Designing a nanobody against a putative TetR-family regulator

The target was a putative TetR-family transcriptional regulator from Actinomycetes.

Target sequence: MAGPARQRILDAAARLLREKGIARLTTREIALAADAAEGSITKNFGGKLGLLTTLLTSDLPELTAWRDALTPPTPRREDLRVALVRAADAAIDYYAASLPLIAGAVSDATLFEAYRATNIANGTGPQIAVQQMTAYLTAWQERGALDPTADAGALAMLFCGGAQIQAWTGYLIGPDVLPGSRADRIDQVVDTLLR

Starting nanobody, numbered sequentially along the chain: QVQLVESGGGLVQAGGSLRLSCGASGTGFFLIAMGWYRQASGKQRELVASISNLGVKKYADSVKGRFTISRDNAKNTVYLQMNSLKPEDTAVYYCKALVIYEDELRNYWGQGTQVTVSS

Folding the sequences together gives this model.
Amino acid sequence: MAGPARQRILDAAARLLREKGIARLTTREIALAADAAEGSITKNFGGKLGLLTTLLTSDLPELTAWRDALTPPTPRREDLRVALVRAADAAIDYYAASLPLIAGAVSDATLFEAYRATNIANGTGPQIAVQQMTAYLTAWQERGALDPTADAGALAMLFCGGAQIQAWTGYLIGPDVLPGSRADRIDQVVDTLLR
Amino acid sequence: QVQLVESGGGLVQAGGSLRLSCGASGTGFFLIAMGWYRQASGKQRELVASISNLGVKKYADSVKGRFTISRDNAKNTVYLQMNSLKPEDTAVYYCKALVIYEDELRNYWGQGTQVTVSS
Repeated sequence: MAGPARQRILDAAARLLREKGIARLTTREIALAADAAEGSITKNFGGKLGLLTTLLTSDLPELTAWRDALTPPTPRREDLRVALVRAADAAIDYYAASLPLIAGAVSDATLFEAYRATNIANGTGPQIAVQQMTAYLTAWQERGALDPTADAGALAMLFCGGAQIQAWTGYLIGPDVLPGSRADRIDQVVDTLLR
Repeated sequence: QVQLVESGGGLVQAGGSLRLSCGASGTGFFLIAMGWYRQASGKQRELVASISNLGVKKYADSVKGRFTISRDNAKNTVYLQMNSLKPEDTAVYYCKALVIYEDELRNYWGQGTQVTVSS
């Protein structure tokens, strides 16, 4: 049943979700934006729950962009710093894009159950970001730029957490609540992690 | 309503092969994953293999390298190719589907098909 209407529906739902959040999306609104009959959502996804579950468990473009921003490791510590600044910028975009999805998923018990079950079945979920950064930092350790005795997993968790709280605070309250510019905050977090 | 129909069981000599199939039928459901469980006489039902709607496969340690799960999305059908069968593989094999139906997450089970491996 995967066809052009299915992809148009997913693309429209993803766009509207970013604009309006998950709670206010309707199948009629999504169908109109996708140039599709409302019955196509039932046919392709079994209704709103299946569509939302699919959308919430799919890879975000921002996660792909974060992965693509990871430059190859070198032996130089200066290169590691630049790489982590670049990665943090992409990570903040990812966490800002994912917040309304996660908030929507956890606010409805039926949706949360489907979200969890689907992620478990597919081996997907928020742990992917931390796993990606753990592997990345390990590769920098292997090249000699990062202290080989440092716990790469712990550093990855701190890196991701720092990006996440910056993204969430900016999304929820506004970008000016945190001190300094975004670029300054990224620099300070990365310099602190690398001390 | 979602119904699962298994087929392909039977009696086979140790070292032999069997291929199980399970078709999911019904309307208005969204399939998340399908898989196979087995229950030997006097034992608990255990996972054998599963495949998600994205094609992610999982296997019990006892069958890795011998069994292969696959699916035909057009037919909502999964297959279990069982090679190098052993007497300890003797069990009733059940198909399971995890779906969204009527805006709820639901599990459906087939009626089971007997696999008997003789020594």

All structures and binding effects described here were predicted by computation, and none was measured.

The first step made three changes to the starting nanobody: F29Y in CDR1, and L54I and V56T in CDR2. Phe29 had no lasting contact with the target, while Leu54 and Val56 both rested against the target's Asn122. Predicted affinity was higher, and this design became the template for further changes. Tyr29 grazed the target's Lys43 and Gly46, Ile54 stayed against Asn122, and Thr56 kept that contact while adding a hydrogen bond to the Asn122 backbone. A hydroxyl plausibly suits a spot beside exposed backbone, but the gain could not be assigned to any one change.

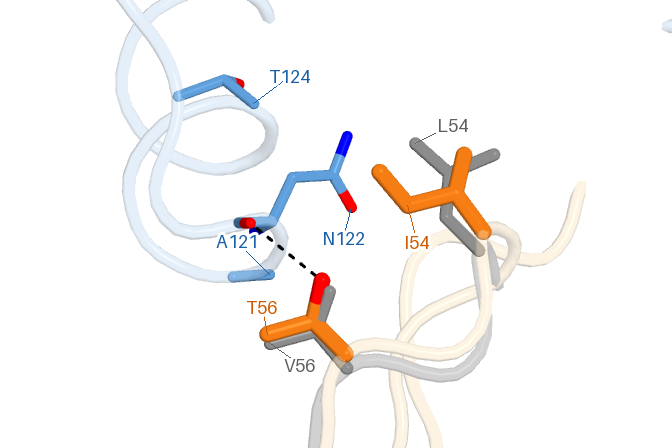
V56T and L54I near the target's Ala121, Asn122 and Thr124, with old side chains in gray, new ones in orange and target residues in blue. Dashes in these pictures mark polar contacts in a single prediction; a bond that most other predictions lack is treated as absent in the text.

The second step combined F30M with I100Q in CDR3. Phe30 had leaned on the target's Phe45, and Ile100 on the helical residues Leu49, Gly50 and Thr53. The pair was predicted to destabilize the complex greatly and was dropped. No reliable binding arrangement emerged. Placing a polar amide on a largely nonpolar patch may have been costly, though either change could have contributed.

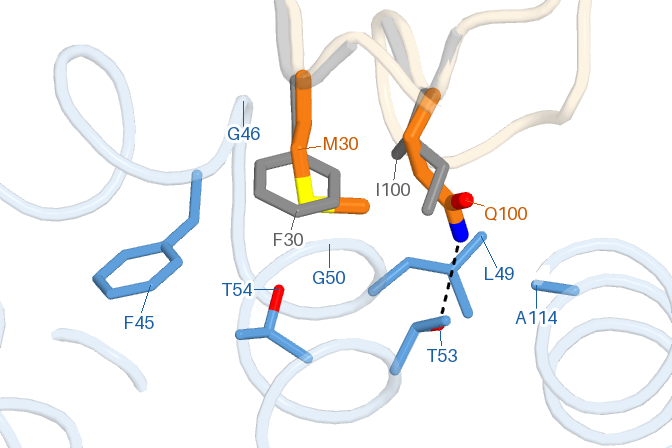
I100Q and F30M, with the target's Phe45, Leu49, Gly50 and Thr53.

The third step brought Y29L, A33P and I100V. Tyr29 had only brushed the target's Lys43 and Gly46, and Ala33 its Ala121, whereas Ile100 lay against Leu49, Gly50 and Thr53. Predicted affinity was far lower, so the template stayed. The nanobody could not be placed with confidence. Proline might have distorted the end of CDR1, or valine might have been too short for the patch.

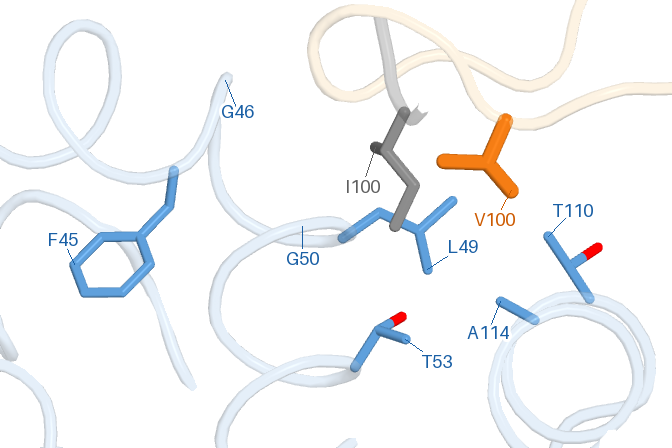
I100V amid the target's Leu49, Gly50 and Thr53.

The fourth step was D103V, in CDR3. Asp103 had touched the target's Leu49 and formed hydrogen bonds to the backbone of Lys48 and Leu49. The change was predicted to destabilize the complex and was not kept. Val103 made only glancing contact with Leu49 and Thr110, although the nanobody's Phe30 gained a contact with the target's Gly50. Lys48 and Leu49 begin a helix, where free backbone NH groups welcome a carboxylate, and valine probably failed because its side chain cannot accept hydrogen bonds.

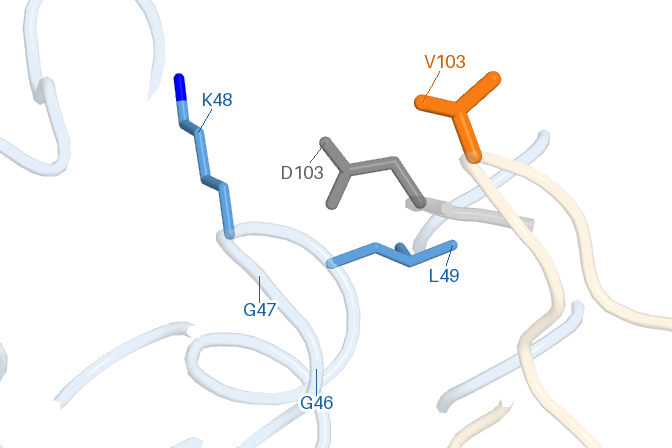
D103V beside the target's Gly46, Gly47, Lys48 and Leu49.

The fifth step, D103Y, replaced the same aspartate, still bonded in the template to the backbone of the target's Lys48 and Leu49. Predicted affinity was lower, and Asp103 remained. Tyr103 settled against Leu49 and Thr110 and formed a hydrogen bond to the target's Asp108. Elsewhere, the nanobody's Phe30 gained contact with Gly50, while Ile100 traded Gly50 for Ala114. Both replacements had given up the backbone bonds, which suggested that these were worth more than the new contacts.

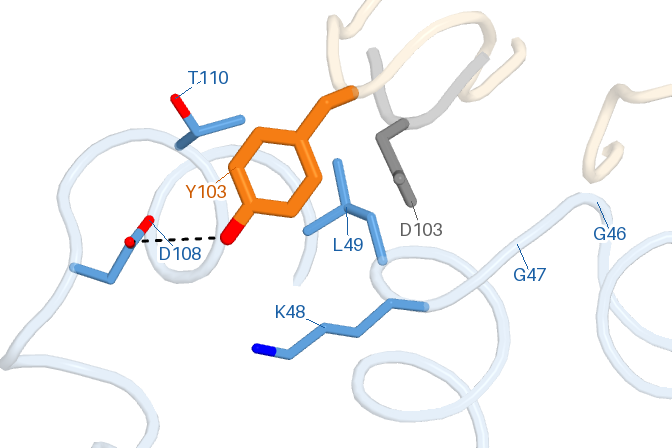
D103Y with the target's Lys48, Leu49, Asp108 and Thr110.

In the sixth step, I32F changed a CDR1 residue that had rested on the target's helical Thr118. It was predicted to destabilize the complex severely and was discarded. Phe32 kept Thr118 and also reached Thr53, so the contacts alone did not explain the loss. A rigid ring may have been too bulky for the space between these threonines.

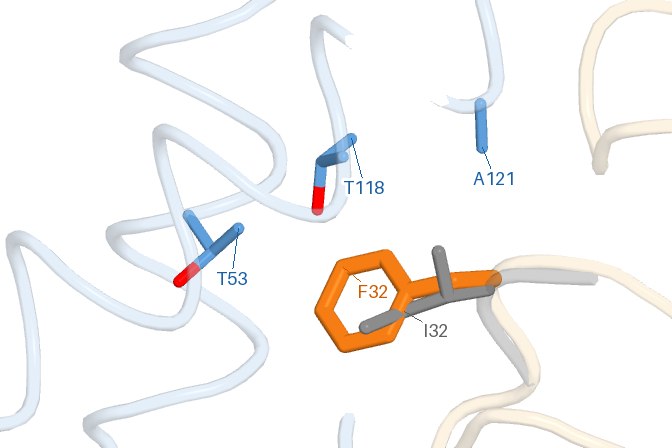
I32F near the target's Thr53, Thr118 and Ala121.

The seventh step paired G28E in CDR1 with E104P in CDR3. Gly28 had skimmed the target's Thr42 and Gly46, and Glu104 its Leu49. Predicted affinity was much lower, and neither change was kept. Glu28 lay against Thr42 and Pro104 grazed Thr110, but the nanobody's Asp103 lost both its contact with Leu49 and its bonds to the backbone of Lys48 and Leu49. Proline may have bent the loop and displaced its neighbor, although Glu28 could have shared the blame.

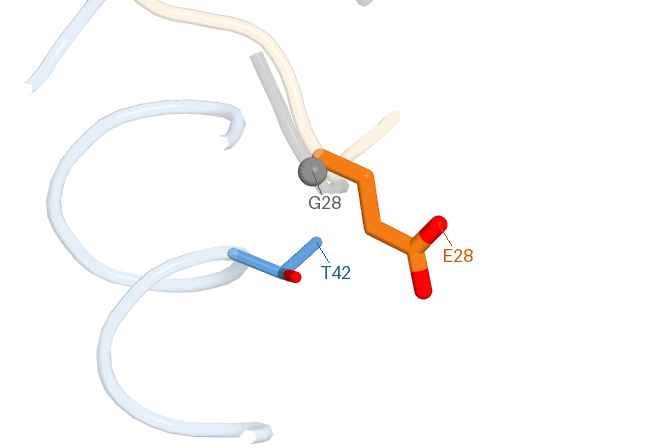
G28E next to the target's Thr42.

The eighth step introduced I32T, T56E and K58L. Ile32 had contacted the target's Thr118, Thr56 had touched Asn122 and bonded to its backbone, and Lys58 in CDR2 had bonded to the backbone of Ile120. The set was predicted to destabilize the complex greatly and was rejected. No dependable structure of the complex resulted. Carbonyls near the end of a helix favor hydrogen bond donors, and neither the glutamate nor the leucine side chain offers one, but the individual effects were not separated.

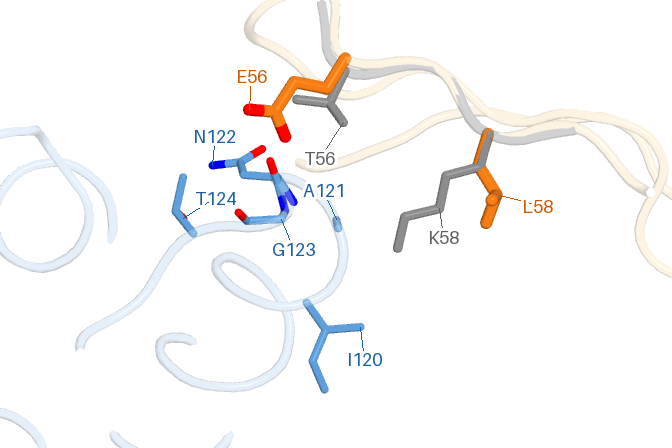
K58L and T56E, overlaid on the template's pose, near the target's Ile120, Ala121, Asn122 and Gly123.

The ninth step was S52D, in CDR2. Ser52 had nestled against the target's Ala121 and Asn122 and formed a hydrogen bond to Asn122. Predicted affinity was far lower, so the serine stayed. This single change left the binding mode uncertain. Aspartate is larger and charged, and it probably fitted poorly in close quarters at a helix end, where backbone carbonyls disfavor negative charge.

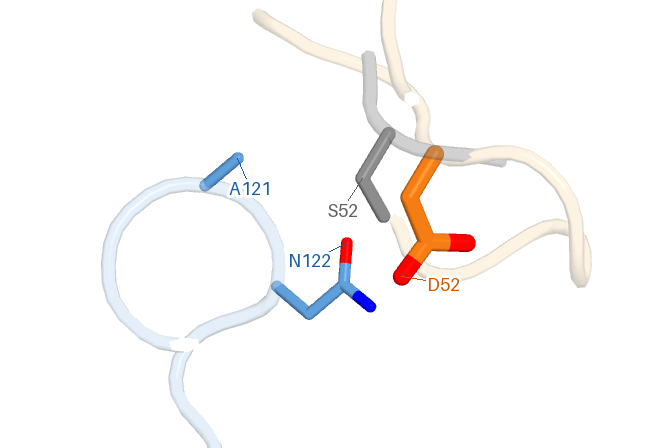
S52D beside the target's Ala121 and Asn122.

The tenth step combined I32M, T56S and L105N. Ile32 had met the target's Thr118, Thr56 had touched and bonded to Asn122, and Leu105 in CDR3 had lain against Glu113. Together the changes were predicted to destabilize the complex strongly, and all were dropped. The model found no convincing placement for the nanobody. Loss of branched, nonpolar surface at several sites was a possible cause.

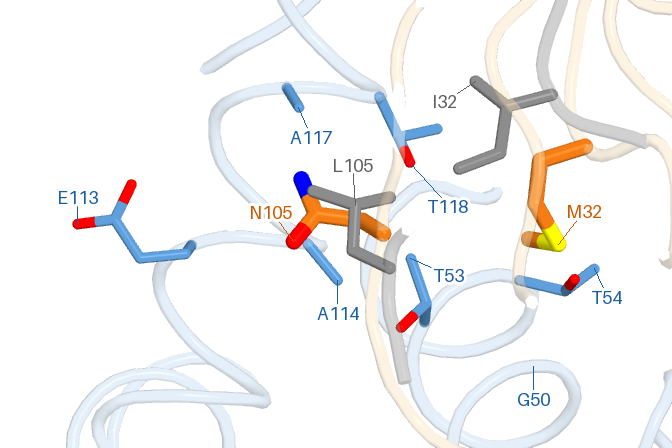
L105N and I32M, with the target's Thr53, Glu113, Ala117 and Thr118.

The eleventh step, T56Y, replaced the threonine that touched the target's Asn122 and bonded to its backbone. Predicted affinity was about the same, and the template retained Thr56. Tyr56 lost the hydrogen bond but spread over Asn122 and the loop residue Gly123. The wider contact may have made up for the bond, which was apparently not essential.

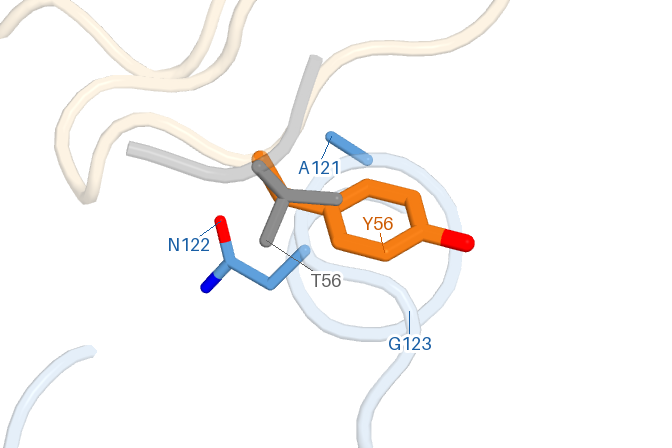
T56Y near the target's Ala121, Asn122 and Gly123.

The twelfth step made E104K and L105M in CDR3. Glu104 had brushed the target's Leu49, and Leu105 had rested on Glu113. The pair was predicted to stabilize the complex, and this design became the template. Lys104 still only grazed Leu49, whereas Met105 stretched along Glu113, Ala114 and Ala117. A flexible, nonpolar chain probably suited the shallow surface that these alanines leave on the helix, though the charge reversal at position 104 might also have helped.

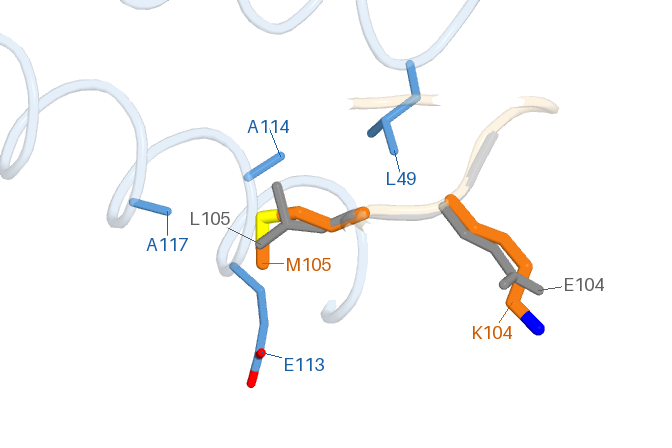
L105M and E104K, with the target's Leu49, Glu113, Ala114 and Ala117.

In the thirteenth step, I100N replaced the isoleucine that covered the target's Leu49, Gly50 and Thr53. Predicted affinity was far lower, and Ile100 stayed. Asn100 kept Leu49 and Gly50 but lost Thr53. The nanobody's Asp103 also lost a backbone-to-backbone hydrogen bond with the target's Gly46, and Met105 lost Ala117. Isoleucine therefore seemed to seat the wider loop through its size and nonpolar character, consistent with the earlier designs carrying glutamine or valine here.

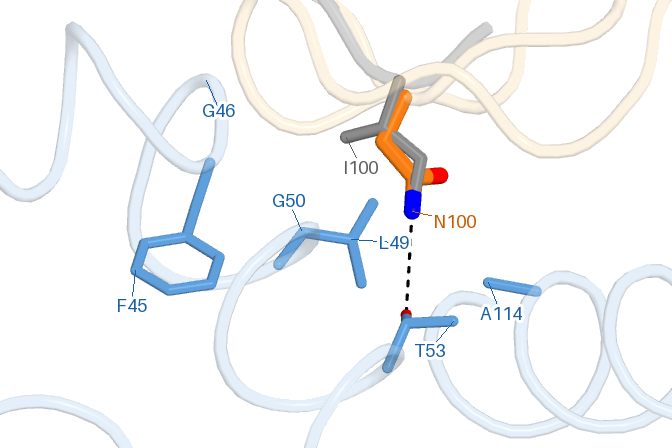
I100N amid the target's Gly46, Leu49, Gly50 and Thr53.

The fourteenth step was R106K, at a CDR3 residue with no persistent target contact. It was predicted to leave the stability of the complex essentially unchanged and was not adopted. Lys106 also stayed clear of the target, so exchanging one positive side chain for another probably mattered little.

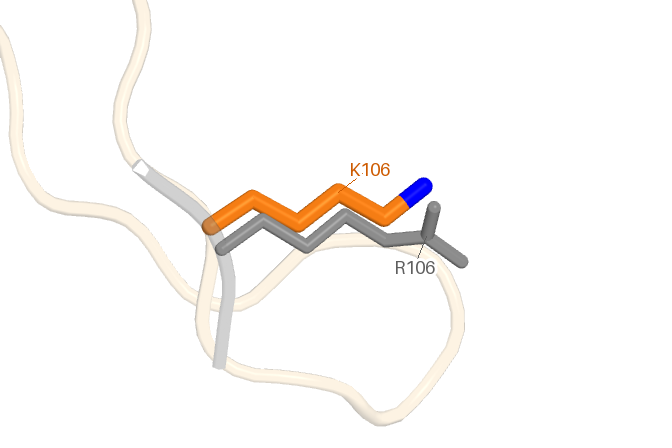
R106K, with no target residue close enough to be drawn.

The fifteenth step, M105F, changed the methionine lying along the target's Glu113, Ala114 and Ala117. Predicted affinity was lower, and the template kept Met105. Phe105 held the alanines but lost Glu113. A rigid ring probably followed the helix less well than a flexible chain, so being nonpolar was not enough.

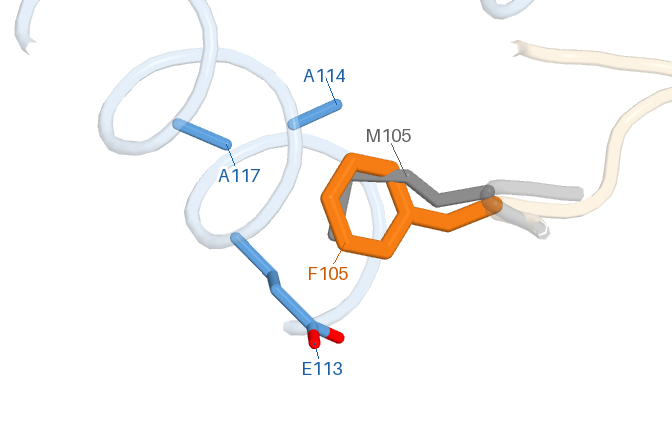
M105F near the target's Glu113, Ala114 and Ala117.

The sixteenth step was F30S, at the CDR1 residue that leaned on the target's Phe45. The change was predicted to stabilize the complex and was carried into the template. Ser30 still contacted Phe45, so the contacts did not explain the gain. A small side chain may have relieved crowding. The result also made Gln100 the likelier culprit in the second step, although methionine at position 30 was never tested alone.

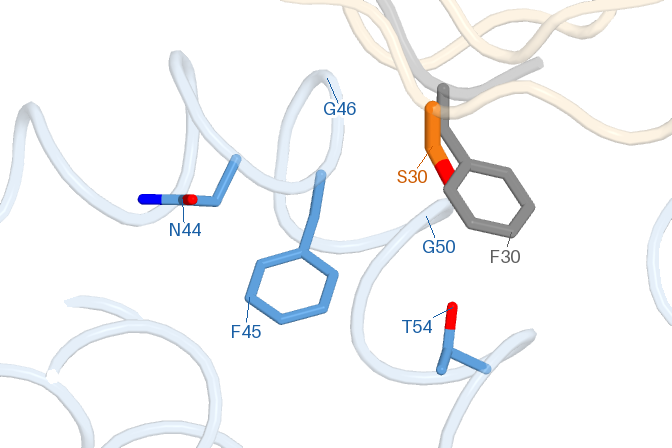
F30S near the target's Asn44, Phe45, Gly46 and Gly50.

The seventeenth step, K104T, replaced a lysine that only skimmed the target's Leu49. Predicted affinity hardly moved, and Lys104 remained. Thr104 made the same faint contact. Positive charge thus seemed unnecessary here, which pointed toward Met105 as the source of the twelfth step's gain without excluding a benefit from removing Glu104.

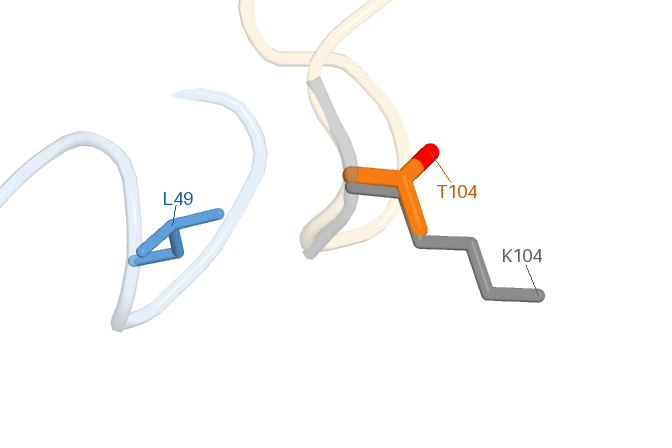
K104T beside the target's Leu49.

The eighteenth step joined G28E with K58N. Gly28 had brushed the target's Thr42, Lys43 and Gly46, and Lys58 had bonded to the backbone of Ile120. The pair was predicted to destabilize the complex and was set aside. Glu28 rested on Thr42, while Asn58 lost the bond and merely grazed Ala121. Asparagine was probably too short to reach Ile120, but losing glycine's flexibility could also have mattered, since both designs with Glu28 did worse.

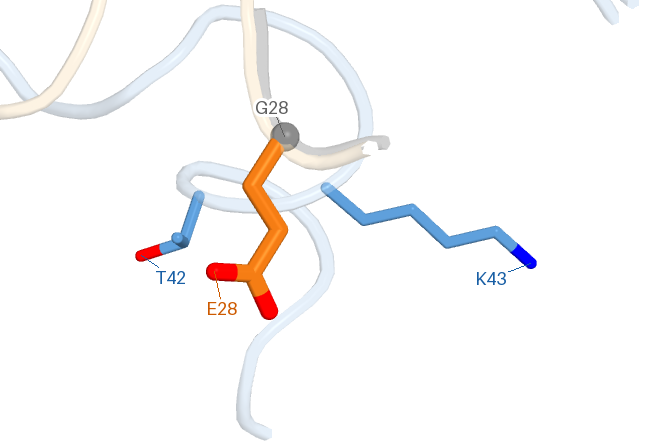
G28E beside the target's Thr42 and Lys43.

The best design was the template from the sixteenth step, carrying F29Y, F30S, L54I, V56T, E104K and L105M. Its predicted affinity was far higher than that of the starting nanobody, and its interface was modelled with moderate confidence.

Final sequence: QVQLVESGGGLVQAGGSLRLSCGASGTGYSLIAMGWYRQASGKQRELVASISNIGTKKYADSVKGRFTISRDNAKNTVYLQMNSLKPEDTAVYYCKALVIYEDKMRNYWGQGTQVTVSS

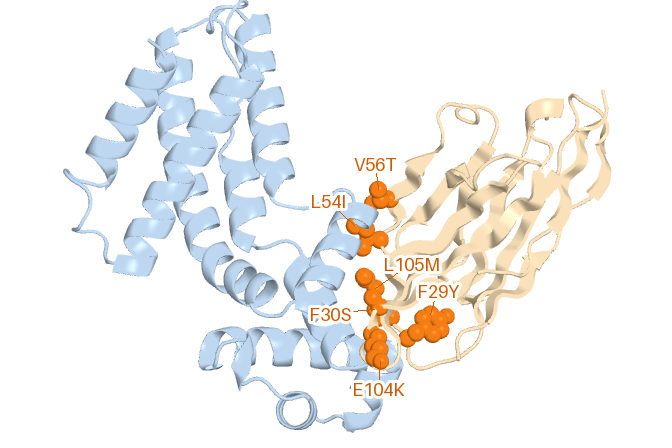
The final complex, with the target in pale blue, the nanobody in pale orange and the side chains that differ from the start as orange spheres.

Against this target, the predictions favored a CDR3 with nonpolar Ile100 on the target's Leu49, Gly50 and Thr53, and Asp103 bonding to the backbone at the start of that helix. The backbones of the nanobody's residues 102 and 103 also bonded to the target's Gly46. Position 105 did best with flexible methionine along the target's Glu113, Ala114 and Ala117.

In CDR1, the predictions favored small Ser30 over phenylalanine beside the target's Phe45, and aliphatic Ile32 on Thr118. In CDR2, they favored small, neutral Ser52 at the target's Asn122, flanked by Ile54 and either threonine or tyrosine at 56. Designs also did better with the long donor Lys58 reaching the target's Ile120 backbone, though that residue was never changed alone. Positions 104 and 106 tolerated threonine and lysine, respectively.

The predictions argued against phenylalanine at 32 or 105, aspartate at 52, a polar amide at 100, and replacements at 103 that gave up the backbone bonds. Glutamate at 28 and proline at 33 or 104 were also suspect, but appeared only alongside other changes.